# Designing a minibinder against WD repeat domain 19

The target is WD repeat domain 19, from Euteleostomi.

Target sequence: TKQKSWSGSCLQYKWQKTVGNYLAVAGPDNFVQIFDRHGQKVNELNLPGICLSLDWDEDGDILAVIAEKSSSIYLWDANVNKISQLDSGMR

Starting binder: SEEEEEEREALREYLRYVAEYLEEYGIVLSEEQIDEMVEDYLEHNPDAREFLRELRRRFFAEQ

Co-folded model of the target and the binder:
Amino acid sequence: TKQKSWSGSCLQYKWQKTVGNYLAVAGPDNFVQIFDRHGQKVNELNLPGICLSLDWDEDGDILAVIAEKSSSIYLWDANVNKISQLDSGMR
Amino acid sequence: SEEEEEEREALREYLRYVAEYLEEYGIVLSEEQIDEMVEDYLEHNPDAREFLRELRRRFFAEQ
């Protein structure tokens, strides 16, 4: 069965690992939207380019996002609902 | 089981609710995609019973 084209360009999603209370969705507009267990958006990450990867750590505490046009890793801390980034400082 | 089907339906309703928000950003979730996301959740979050119970309560609490 073939994948639908609307989801094939830059759409990605990941459920929070282990705890399962959050859903992260990356869409074509370079945002990652984060929804809580009530379906409410609690935060969003504004990316400088297309989301290349997103994933939760094993315990579900941190969502990490990698995007085009940036050497930074974008982080969302689910326990305090805060966004930060780690700058690799490379290429 | 019937309880598992209720959990799936409640999670589908959650995703339909989120999907309305996502349409503003050009994201359209098909029913097939929603079904895949539900199974993905259940497969990878076997201990998330509190969330599923809350969704069932919310879905049926409109009574």
């Amino acid at each position: 069965t073939k994948q639908k084209s609307w989801s094939g360009s830059c759409l990605q999603y990941k459920w929070q690992k282990t705890v399962g209370n959050y859903l992260a969705v990356a869409g074509p507009d370079n945002f990652v939207q984060i929804f809580d267990r009530h379906g409410q958006k609690v935060n969003e990450l504004n990316l400088p380019g297309i989301c290349l990867s997103l994933d939760w750590d094993e315990d579900g505490d941190i969502l990490a996002v990698i995007a085009e046009k940036s050497s930074s890793i974008y982080l969302w801390d689910a326990n305090v609902n805060k966004i930060s980034q780690l700058d690799s400082g490379m290429r | 089981s019937e309880e598992e089907e209720e959990e799936r339906e409640a999670l589908r309703e959650y995703l339909r609710y989120v999907a309305e928000y996502l349409e503003e950003y050009g994201i359209v979730l098909s029913e097939e995609q929603i079904d895949e996301m539900v199974e993905d959740y259940l497969e990878h979050n076997p201990d998330a019973r509190e969330f599923l119970r809350e969704l069932r309560r919310r879905f049926f609490a409109e009574q």

Every structure here is computed, and every effect on binding is a prediction drawn from the modelled interface rather than a measurement.

## Round 1: F51L

What happens when F51L puts a smaller side chain in binder helix 3?

The swap is predicted to be harmless, and the starting design remains the running best. Leucine rests against target R37 as phenylalanine does, although binder R58 loses its hydrogen bond to target H38. This contact with the arginine apparently does not require an aromatic ring.

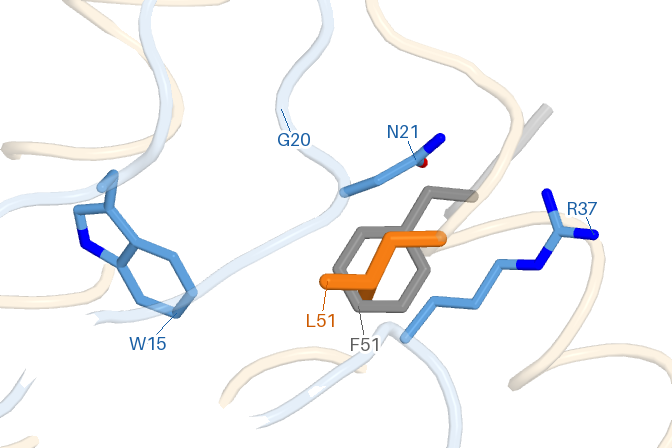
F51L beside target W15, G20, N21 and R37, with the old side chain gray, the new one orange and target residues blue. In every panel, a dashed line is a polar contact in that particular model; the discussion ignores those that don't recur across predictions.

## Round 2: L22I and N45H

How does the binder fare with L22I in helix 1 and N45H in a loop?

It ranks about the same, so neither swap is kept. I22 touches target F35 but gives up leucine's contact with target V25, and binder I27 leaves target P28. Where N45 hydrogen-bonds to the target backbone at T18, H45 does so at Q16 and also lies against target T18 and G20. The gains and losses may offset each other.

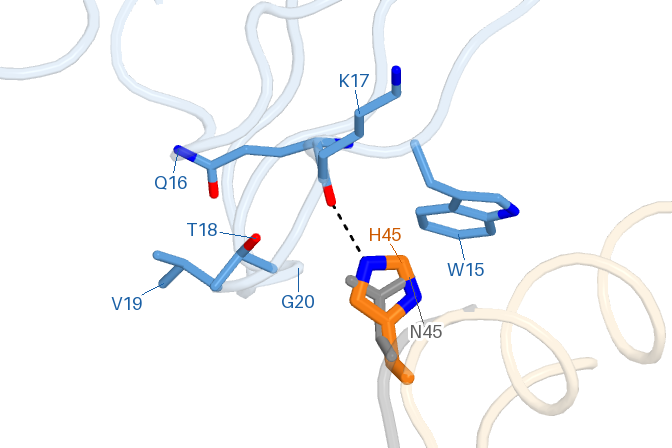
N45H beside the target stretch from W15 to G20.

## Round 3: Y14L and Y25Q

What follows when Y14L and Y25Q replace two tyrosines in binder helix 1?

The pair is predicted to be harmful and is dropped. In the running best, Y14 nestles against target W15, R37 and G39 and hydrogen-bonds to the backbone of target D36, while Y25 touches target Q33. The variant cannot be placed reliably, so its contacts are unknown. Leucine lacks both the ring and the hydroxyl of Y14, a plausible cost, but either swap could be responsible.

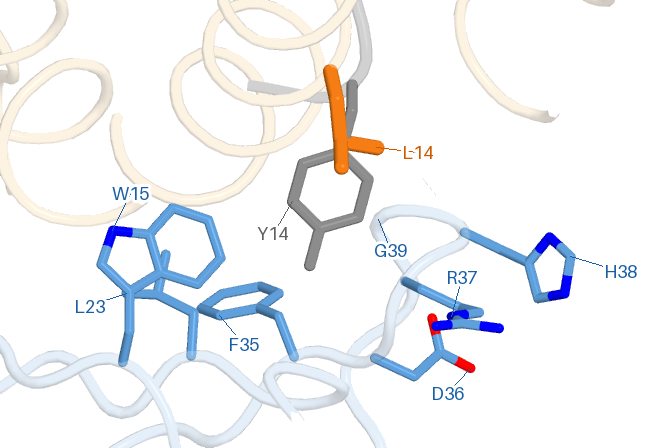
Y14L among target residues including W15, D36, R37 and G39.

## Round 4: V38A

Does trimming binder helix 2 with V38A matter?

The ranking holds about level, and the running best keeps valine. Neither side chain makes a lasting contact with the target, which may be why the smaller one is tolerated in this design.

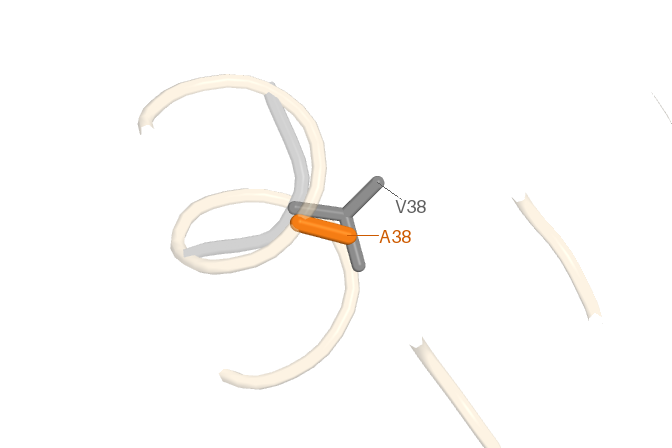
V38A, with no target residue near enough to draw.

## Round 5: M37W and E50K

What do M37W in binder helix 2 and E50K in helix 3 do together?

They are predicted to destabilize the complex, and both are discarded. M37 sits against target Y13 and L23 and makes a backbone hydrogen bond with target W15. Tryptophan preserves that bond and the Y13 contact, but trades target L23 for L11 and V25. E50 grazes target R37, whereas K50 has no regular partner. The bulky ring may fit less well than flexible methionine, or a positive charge may be unwelcome near the arginine.

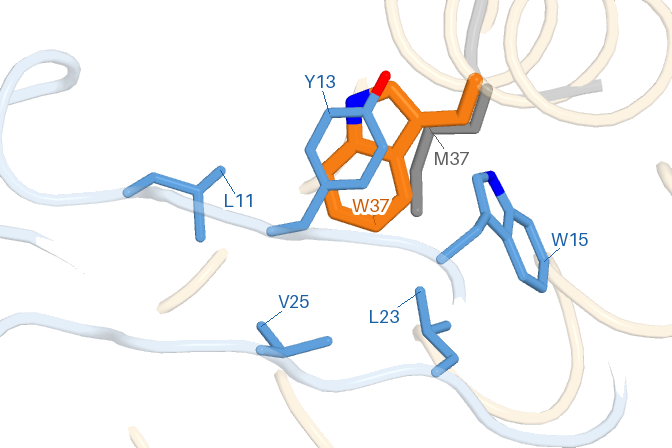
M37W with target L11, Y13, W15, L23 and V25.

## Round 6: Y21D and E50D

Where does the binder rank with Y21D in helix 1 and E50D in helix 3?

It ranks higher and becomes the running best. Y21 leans on target F35 and K41 and hydrogen-bonds to the lysine. D21 retains only the F35 contact, but binder Y25 now forms a hydrogen bond to target K41. E50 brushes target R37, while D50 has no consistent contact in this model. An acid near target K41 could be favorable, but neither swap can be credited alone.

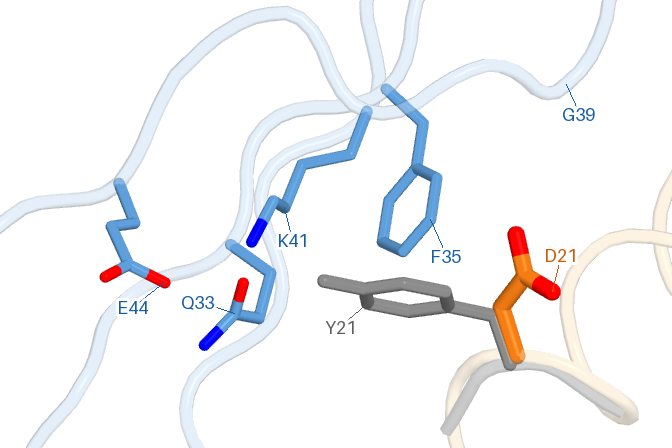
Y21D with target Q33, F35, G39, K41 and E44.

## Round 7: V18N and D21Y

What if binder helix 1 takes V18N along with the reversal D21Y?

The design ranks far lower, leaving the running best unchanged. Beforehand, V18 lies against target F35 and G39, and D21 also touches that phenylalanine; afterward, the binder has no dependable placement. Since tyrosine at position 21 is compatible with the starting interface, suspicion falls on burying a polar asparagine against an aromatic ring, though that swap is not tested alone.

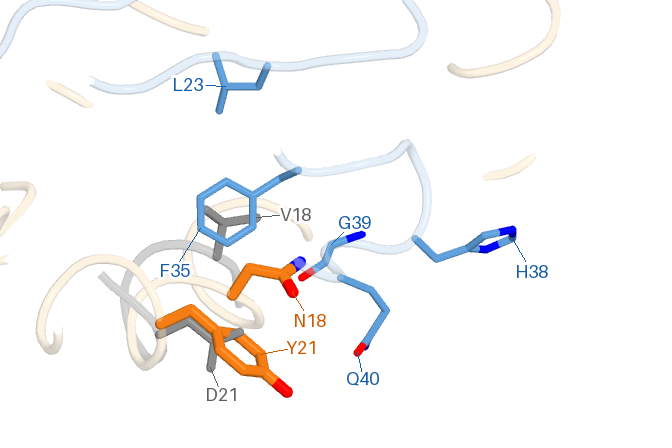
V18N and D21Y laid onto the earlier design's pose, near target L23, F35, H38, G39 and Q40.

## Round 8: Y14K

How does the complex respond to Y14K alone in binder helix 1?

This swap is predicted to be very harmful and is rejected. Tyrosine fits against target W15, R37 and G39 and bonds to the backbone of target D36, whereas the lysine variant yields no trustworthy bound arrangement. Losing the ring and hydroxyl is a likely cause, consistent with round 3, and a positive charge beside target R37 may add to the cost.

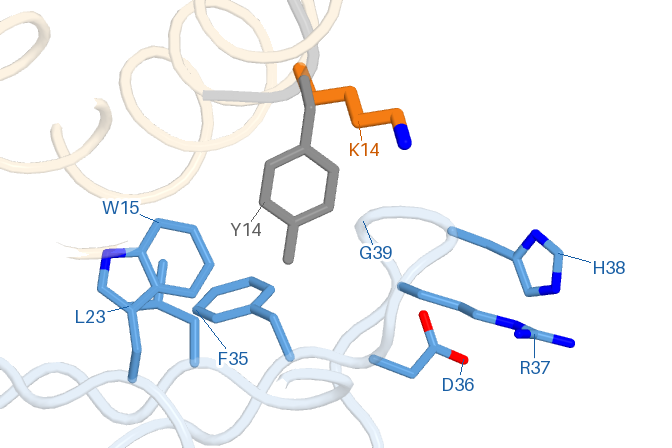
Y14K laid onto the earlier design's pose, near target residues including W15, D36, R37 and G39.

## Round 9: V18I and F60L

What comes of pairing V18I in binder helix 1 with F60L in helix 3?

The pair is predicted to be helpful, and both swaps join the running best. I18 covers target F35 and G39 just as valine does, while binder D21 loses its touch on F35. Position 60 has no persistent target contact with either side chain. Isoleucine's extra carbon may fill the nonpolar patch more fully, in keeping with round 7, but F60L could also contribute.

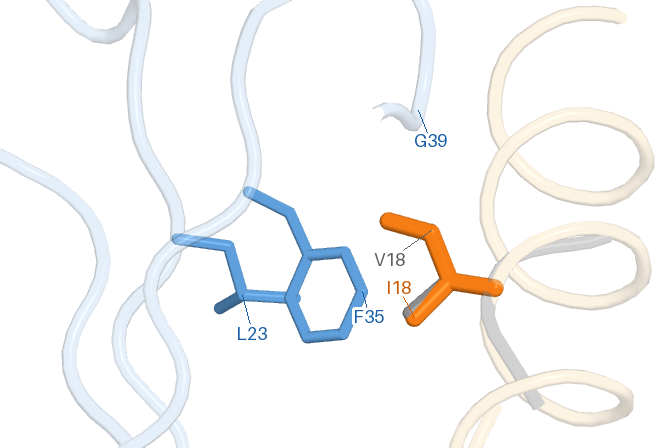
V18I with target L23, F35 and G39.

## Round 10: N45I and D50E

How do N45I in a binder loop and D50E in helix 3 affect the ranking?

The variant ranks lower and is set aside. In the current running best, D50 makes a salt bridge and a backbone hydrogen bond with target R37, and E50 holds neither. I45 touches target G20 in place of asparagine's hydrogen bond to the backbone of target T18. Both swaps remove polar contacts, so either could explain the decline.

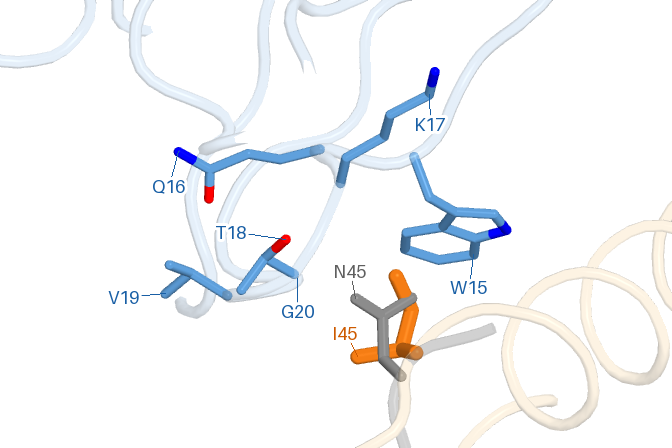
N45I beside target W15 through G20.

## Round 11: E7D and D50E

What happens when D50E comes instead with E7D in binder helix 1?

This combination is predicted to destabilize the complex and is not adopted. Neither acid at position 7 engages the target, and E50 only skims target R37, to which D50 bonds. Binder Y25 gains contact with target K41, but binder D40 stops resting on target Y13 and binder N45 loses its bond to target T18. With D50E common to this round and the previous one, the shorter acid seems to suit the arginine better.

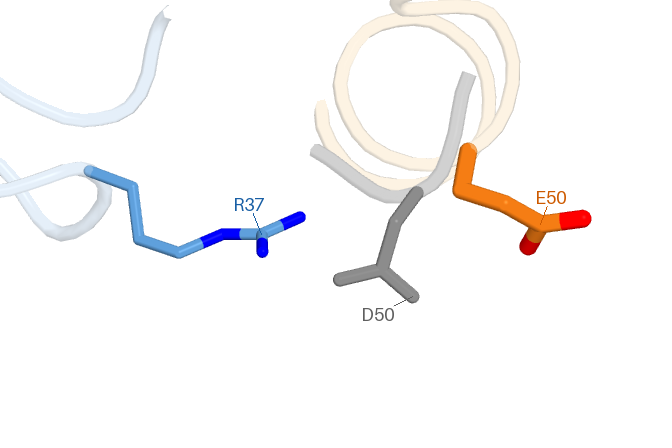
D50E beside target R37.

## Round 12: E54R

What does reversing a charge with E54R do in binder helix 3?

It is predicted to destabilize the complex greatly, so glutamate stays. E54 forms a salt bridge with target R37, while R54 puts a positive charge close to that same arginine. Turning attraction into repulsion is the likely reason for so large an effect from a single swap.

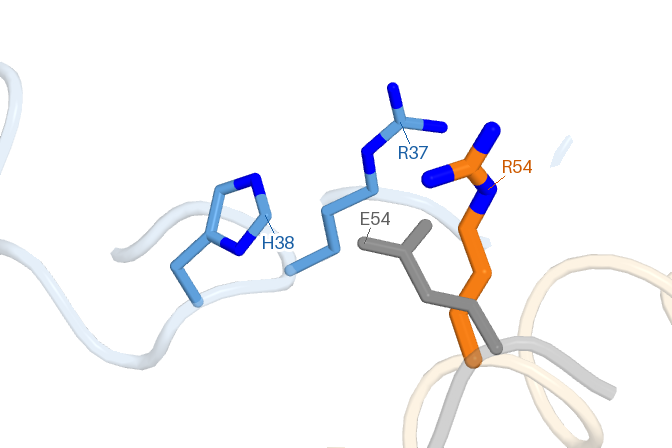
E54R with target R37 and H38.

## Round 13: H44T and N45I

How does N45I fare alongside H44T in binder helix 2?

Together they are predicted to be harmless, and the running best stands. Position 44 makes no sustained target contact before or after. I45 again exchanges the bond to target T18 for contact with target G20, and binder D50 loses its salt bridge to target R37. The contacts do not explain why these losses carry no clear penalty.

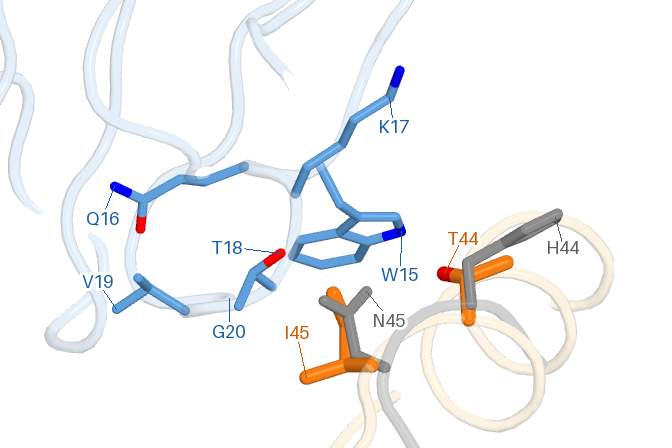
N45I and H44T near target W15 through G20.

## Round 14: E7D and N45I

And what if the loop swap N45I is paired with E7D in binder helix 1?

The design ranks about level, and neither swap is carried forward. Position 7 still has no regular partner, and position 45 makes the same trade of target T18 for G20. Binder P46 gains contact with target T18, and binder R58 bonds to the backbone of target H38. These gains may balance the loss of binder Y17's hydrogen bond to target Q40 and binder D50's salt bridge to target R37.

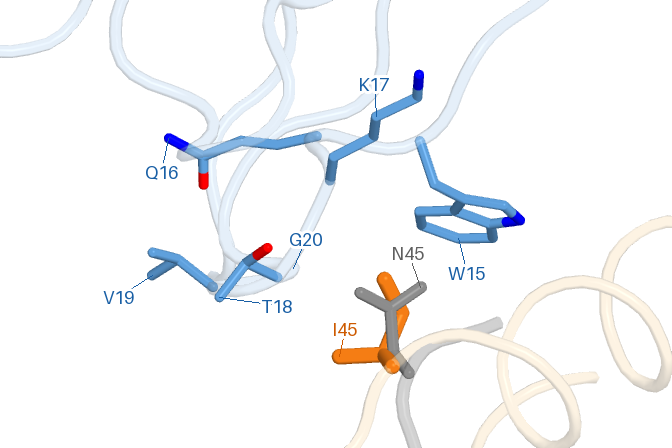
N45I with target W15, Q16, K17, T18, V19 and G20.

## Round 15: V38A

What does V38A in binder helix 2 do to the current running best?

Here it is predicted to be harmful, and valine is retained. Position 38 still makes no lasting target contact, but binder N45 loses its bond to target T18 and binder D50 its salt bridge to target R37. Meanwhile, binder D21 regains target F35, and binder R58 touches target H38 and bonds to its backbone. The effect appears indirect, and the contrast with round 4 suggests that it depends on the surrounding sequence.

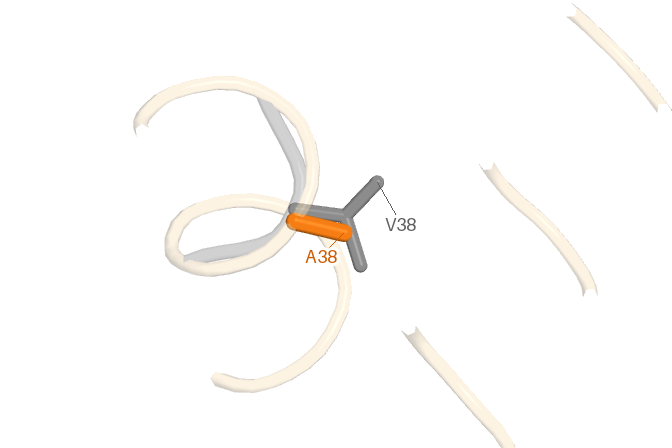
V38A, with no target residue within drawing range.

## Round 16: E2L

What is the effect of E2L, near the start of binder helix 1?

The swap is predicted to stabilize the complex and enters the running best. Neither glutamate nor leucine has a steady target partner, and binder D40 loses its contact with target W15, so the contacts do not explain the gain. An effect on the binder's own helix or overall charge is possible.

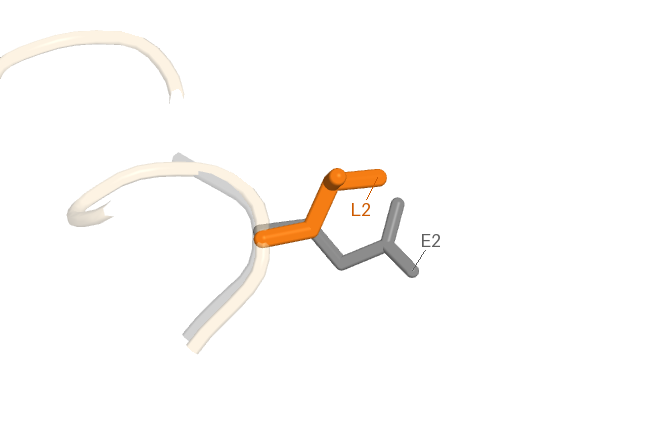
E2L, with no target residue close enough to show.

## Round 17: N45I

How does the binder loop swap N45I rank on its own?

It ranks lower, so asparagine stays. N45 now only brushes target W15, Q16, K17, T18 and G20, whereas I45 presses against K17 and G20. Binder D40 regains target W15 and binder E54 its salt bridge to target R37, but binder D50 and R58 lose hydrogen bonds with that arginine. Isoleucine may subtly shift the loop and helix 3, at a cost that depends on context, given rounds 13 and 14.

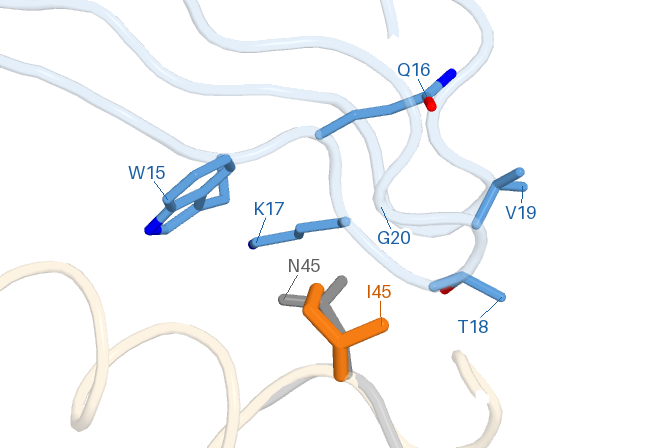
N45I alongside target W15 through G20, including K17.

## The resulting design

The overall best is the design from round 16, which carries E2L, V18I, Y21D, E50D and F60L. It ranks far higher than the start, and its interface is predicted with confidence.

Final binder: SLEEEEEREALREYLRYIAEDLEEYGIVLSEEQIDEMVEDYLEHNPDARDFLRELRRRFLAEQ

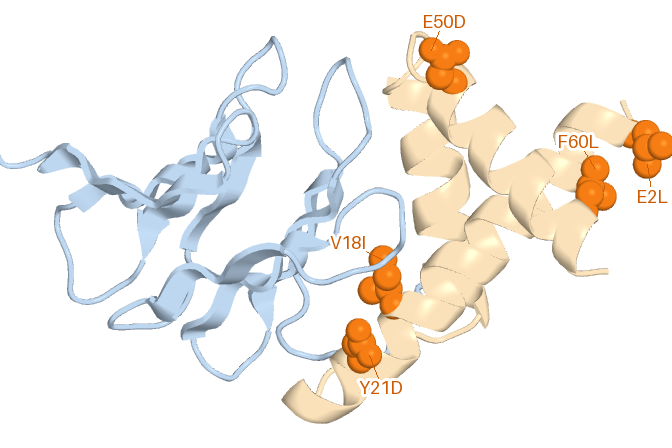
The whole final complex, with the target pale blue, the binder pale orange and side chains that differ from the start as orange spheres.

## What this target wants from a binder

The predictions favor a largely nonpolar core. Binder L11, Y14, L15 and Y41 gather around target W15, with both tyrosines also hydrogen-bonding to the target backbone; the case for keeping Y14 is especially strong. Binder I18 and L22 supply aliphatic side chains for target F35, and flexible M37 fits against target Y13 and L23.

Around that core, the predictions favor acids at binder positions 50 and 54 near target R37, apparently with aspartate preferred at 50, although neither salt bridge persists in the final model. The higher-ranking designs also pair binder D21 with Y25, whose hydroxyl can bond to target K41.

They argue most strongly against lysine at binder position 14 and arginine at 54. Paired swaps also cast doubt on a polar residue at 18 and a bulky ring at 37. N45I and V38A are at best neutral, a reminder to recheck a tolerated swap whenever the rest of the binder changes.